Side-chain preferences of a minibinder for a BppU N-terminal domain-containing protein

A lone phenylalanine, set in a β-strand, was the most distinctive residue of the site examined on the target, a BppU N-terminal domain-containing protein from Caudoviricetes.

Target sequence: MISQYWRNQIPAKPLSIQVKDQSGNDSNLSGYDEINVQMVGSNNEIMDLTGSTVISTNKNIGKIQFVWPTDRSLFDRTGDYVLQLQLSGTGKLDFTSTHTIRVRELGRVGRGDVYNR

Starting minibinder, 87 residues: SSEEVIEFYRKPLVNPEEVIGNYISLVLEYLGHFKRGLLSKEAAQKHYNWADRHLKSMEEEAEKYAPRDLRRARRLKERLKKEIESR

Each candidate carried one binder mutation, made on the running best and compared with it. All structures and effects on binding were computed, and none was tested by experiment.

(1) Glu42Val removed a charge from the binder's second helix. The starting design had no reliable pose, so the glutamate's contacts were unknown. When we introduced valine, what we saw was steady predicted binding. The pose remained uncertain, and the start stayed the running best.

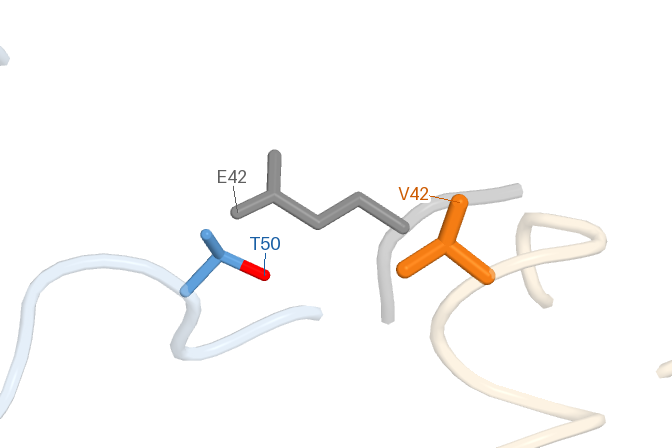
Glu42Val near target Thr50, with the old side chain gray, the new one orange and target residues blue. The close-ups each come from a single predicted structure, whose polar contacts are dashed; the text follows the consensus of the predictions, so the two can differ.

(2) His33Tyr enlarged a ring in the first helix, again with no known partners. If this mutation were made, predicted binding would probably be little changed. The binder still could not be placed with confidence, and histidine was kept.

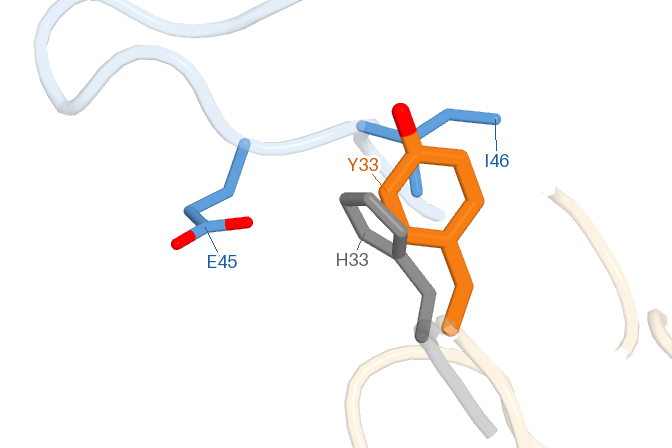
His33Tyr with target Glu45 and Ile46.

(3) Phe8Tyr added a hydroxyl to a residue of the binder's strand whose contacts were likewise undefined. In predicted standing, this candidate underperformed the running best and was dropped. No dependable pose emerged to explain why.

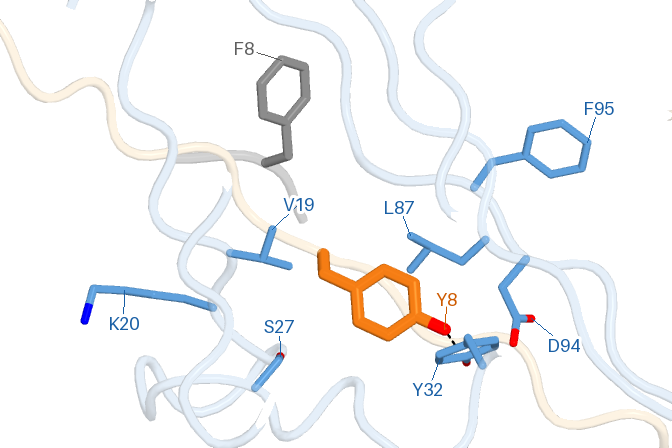
Phe8Tyr near target Val19, Tyr32 and Phe95, with the old binder laid onto the new pose.

(4) Glu42Arg reversed the charge of the second-helix glutamate, which had no assignable contacts. With arginine introduced, we saw far tighter predicted binding, and this became the running best. In a now credible pose, Arg42 formed a salt bridge with target Asp48. Charge pairing was the likely cause, since glutamate would repel that carboxylate and valine could not pair with it.

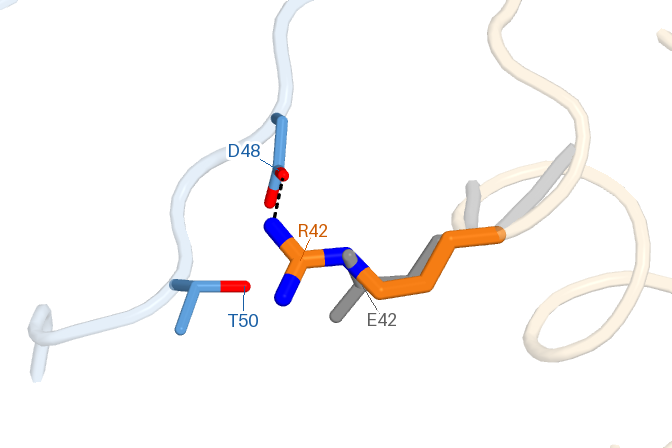
Glu42Arg with target Asp48 and Thr50, the old binder superposed on the new pose.

(5) Lys11Tyr replaced a loop lysine that rested against target Gln22. Were it made, binding would be expected to suffer, so lysine stayed. Tyr11 touched target Gln22 and Ser97, and binder Arg42 reached target Thr50. However, binder Ser2 lost its hydrogen bond to target Lys13 and binder Arg10 left target Leu29, which may have outweighed those gains.

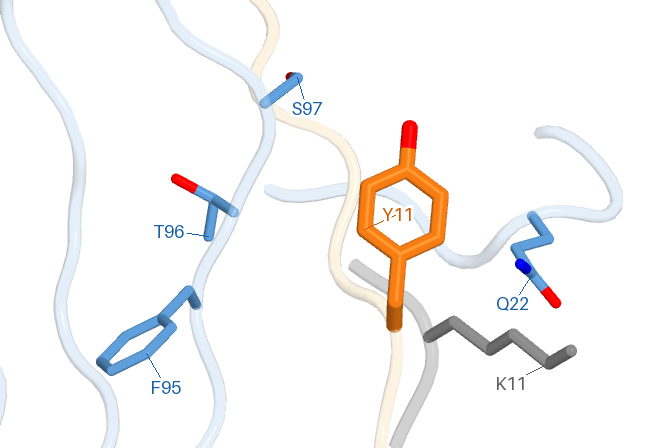
Lys11Tyr with target Gln22, Phe95, Thr96 and Ser97.

(6) Lys11Ala trimmed the same side chain, the neighbor of target Gln22, to a methyl group. Its predicted standing fell far below the running best, and it was discarded. The binder no longer had a trustworthy pose, suggesting that lysine's length or charge helped to seat the loop.

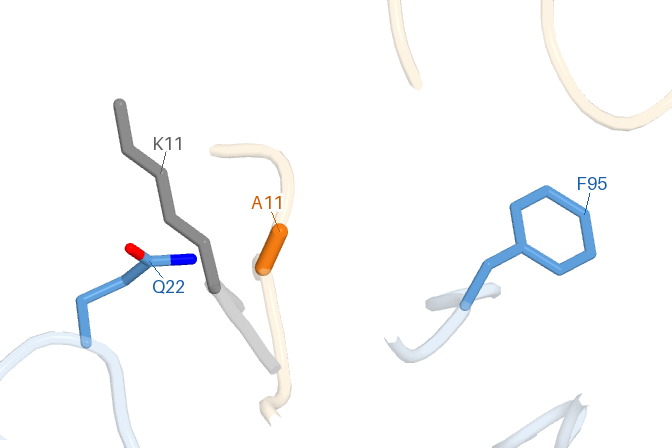
Lys11Ala with target Gln22 and Phe95.

(7) Phe8Ile removed a ring that now lay among target Ile17, Leu83, Leu85 and Thr96 through His99, while its backbone hydrogen-bonded to target Gln18 and Lys20. On introducing isoleucine, we saw far looser predicted binding, and phenylalanine was retained. The pose became uncertain, perhaps because a smaller, branched side chain could not fill this largely hydrophobic pocket.

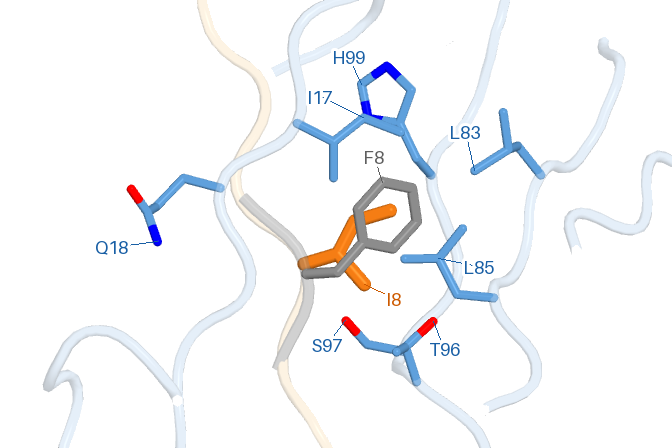
Phe8Ile among target Ile17, Leu83, Leu85 and His99.

(8) His54Phe replaced a second-helix histidine that contacted target Ser88 and Leu93 and hydrogen-bonded to the backbone of target Lys92. If it were made, modeled binding would probably improve, and it was carried forward. Phe54 lay against all three residues, suggesting that nonpolar packing suited this patch better than the hydrogen bond. Elsewhere, hydrogen bonds appeared from binder Lys11 to target Phe95 (between backbones) and from binder His33 to target Glu45, while binder Ser2 lost its bond to target Lys13.

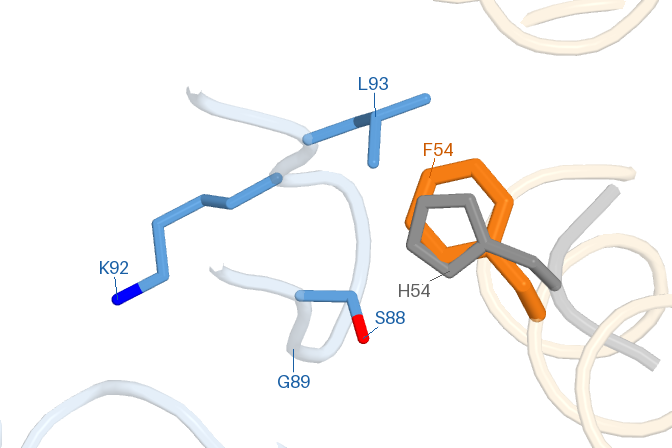
His54Phe with target Ser88, Gly89, Lys92 and Leu93.

(9) Arg10Val removed a strand arginine whose target contacts included a salt bridge to Asp21, hydrogen bonds to Gln22 and Tyr32, and packing against Tyr32 and Leu87. The candidate was predicted to underperform the running best and was set aside. Val10 kept the backbone pairing with target Lys20 and touched target Leu87 and Thr96. Although valine suits strands, that apparently could not repay the lost polar contacts.

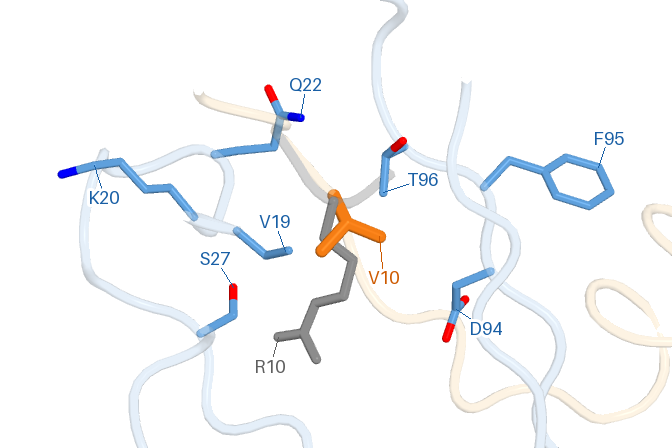
Arg10Val near target Lys20, Gln22 and Thr96.

(10) Tyr30Gln replaced a first-helix ring that leaned on target Ile46. When glutamine was introduced, predicted binding was far looser, so tyrosine remained. Gln30 only grazed target Gln38 and Ile46, and binder His33 lost its bond to target Glu45. A flexible amide probably covered the isoleucine poorly.

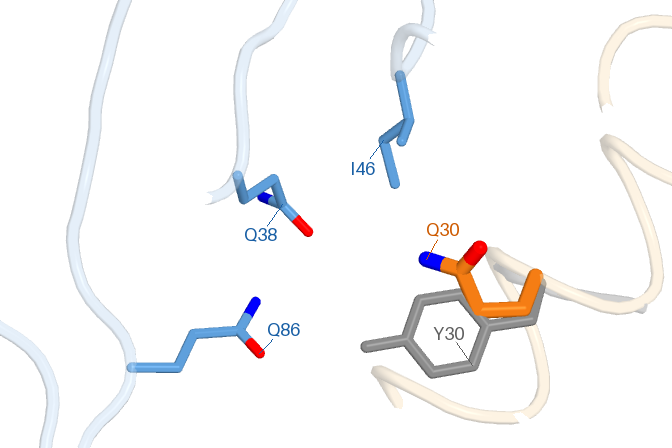
Tyr30Gln with target Gln38, Ile46 and Gln86.

(11) Phe54Leu exchanged the ring lying against target Ser88, Lys92 and Leu93 for an aliphatic group. Were it made, computed binding would probably be about the same, and the running best stood. Leu54 touched only target Leu93, suggesting that hydrophobic contact there mattered more than aromaticity.

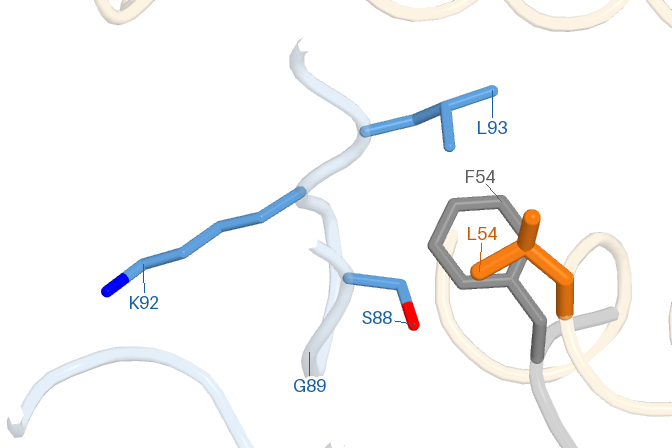
Phe54Leu with target Ser88, Gly89, Lys92 and Leu93.

(12) Lys11Leu altered the loop lysine, which by now touched target Phe95 and Thr96 and shared a backbone hydrogen bond with the former. In predicted standing it trailed the running best by a wide margin and was not kept. Leu11 preserved both Phe95 contacts but lost Thr96, while binder His33 and Ser40 lost hydrogen bonds to target Glu45 and Asp48, respectively. All three replacements for lysine lacked its charge and flexibility, a possible common cause that the contacts did not establish.

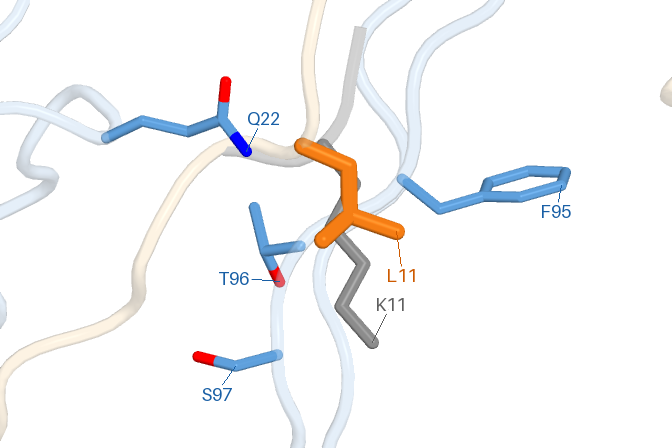
Lys11Leu with target Gln22, Phe95, Thr96 and Ser97.

(13) Tyr30Phe took only the hydroxyl from the ring adjoining target Ile46. With this mutation, what we saw was much looser predicted binding, and tyrosine was again retained. Phe30 held no consistent target contact, and binder Leu39 parted from target Asp48. Taken with the glutamine result, this suggested that both ring and hydroxyl mattered, although no hydrogen bond to the target explained the hydroxyl's role.

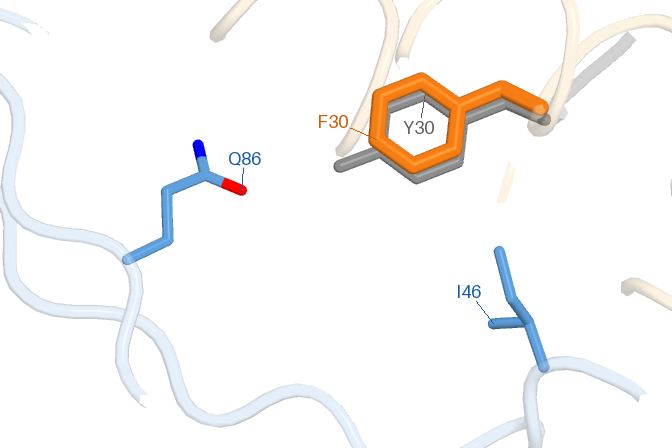
Tyr30Phe with target Ile46 and Gln86.

(14) Leu39Ile moved the branch point of a loop side chain nestled against target Ile46 and Asp48. If it were made, predicted binding would probably be largely untouched, and leucine stayed. Ile39 kept only the Asp48 contact, so the exact shape here seemed to matter little.

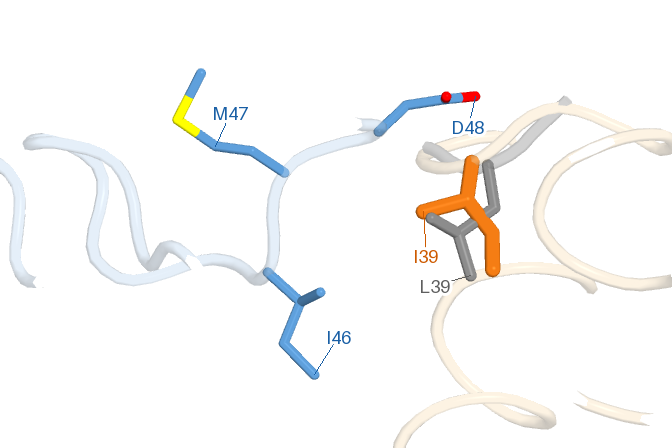
Leu39Ile with target Ile46, Met47 and Asp48.

(15) Glu3Gln neutralized a loop residue near the binder's N-terminus that just brushed target Ser16. Its predicted standing was below the running best, and it was dropped. Gln3 had no lasting partner, and binder Ser57 lost contact with target Thr90. These small changes did not clearly explain the result.

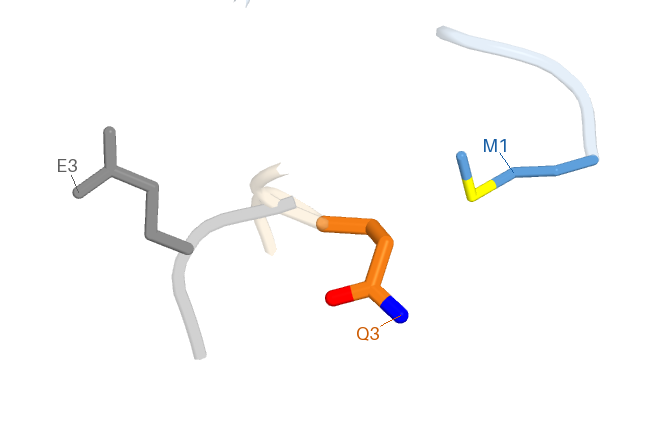
Glu3Gln near target Met1, with the old binder laid onto the new pose.

(16) Leu13Ser put a small polar residue in place of a loop leucine that scarcely reached target Asp94. When we introduced serine, we saw tighter predicted binding, and this became the running best. Ser13 hydrogen-bonded to Asp94 through both backbone and side chain, probably suiting the carboxylate better than a hydrocarbon could. Contacts also shifted elsewhere: binder Arg10 gained packing against target Val19 and Ser27, while binder Tyr30 lost its contact with target Ile46.

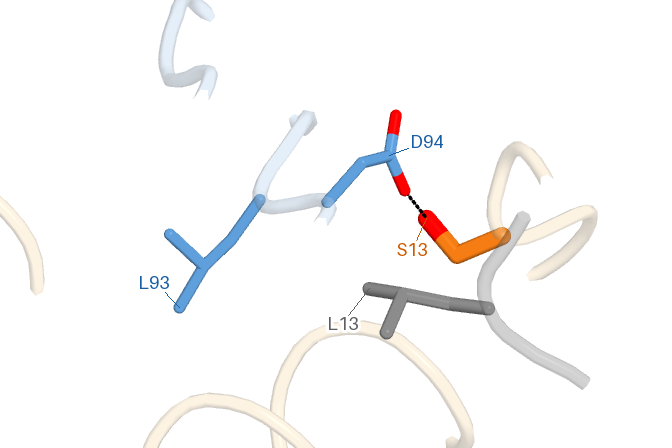
Leu13Ser with target Leu93 and Asp94.

The best design overall combined Leu13Ser, Glu42Arg and His54Phe. It had a confidently modeled interface and was predicted to bind far better than the start.

Final sequence: SSEEVIEFYRKPSVNPEEVIGNYISLVLEYLGHFKRGLLSKRAAQKHYNWADRFLKSMEEEAEKYAPRDLRRARRLKERLKKEIESR

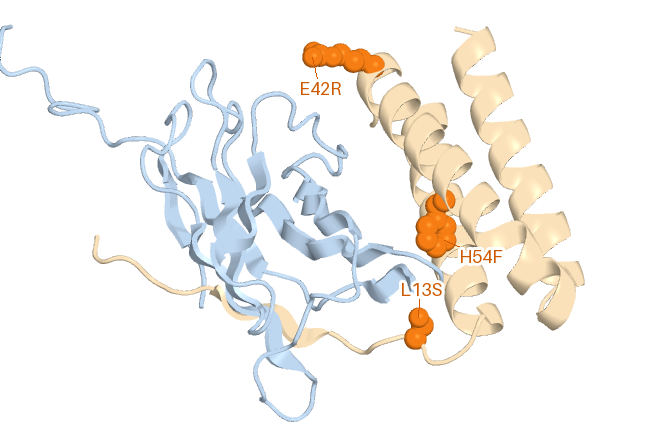
The final complex, with the target pale blue, the binder pale orange and the side chains that differ from the start as orange spheres.

Taken together, the predictions favored a binder strand that paired its backbone with target Ser16, Gln18, Lys20 and Ser97. On that strand they favored phenylalanine at position 8, in the pocket lined by target Ile17, Leu83 and Leu85, and arginine at position 10, facing target Asp21. Two other target aspartates were best met by complementary groups, Asp48 by arginine at binder position 42 and Asp94 by serine at binder position 13. Target Leu93 suited a hydrophobic residue at binder position 54, either phenylalanine or leucine, and binder position 39 accepted leucine or isoleucine. Target Phe95 was contacted by binder Asn22 and Leu26, which were never varied.

The predictions also favored keeping binder Lys11, Tyr30 and, less strongly, Glu3, which hydrogen-bonded to target Ser16 in the final model. Sparse contacts were thus no assurance that a residue could be replaced. The binder changes to avoid were tyrosine or isoleucine at position 8, loss of the positive side chain at 10 or 11, removal of the ring or hydroxyl at 30, and an acidic residue opposite target Asp48.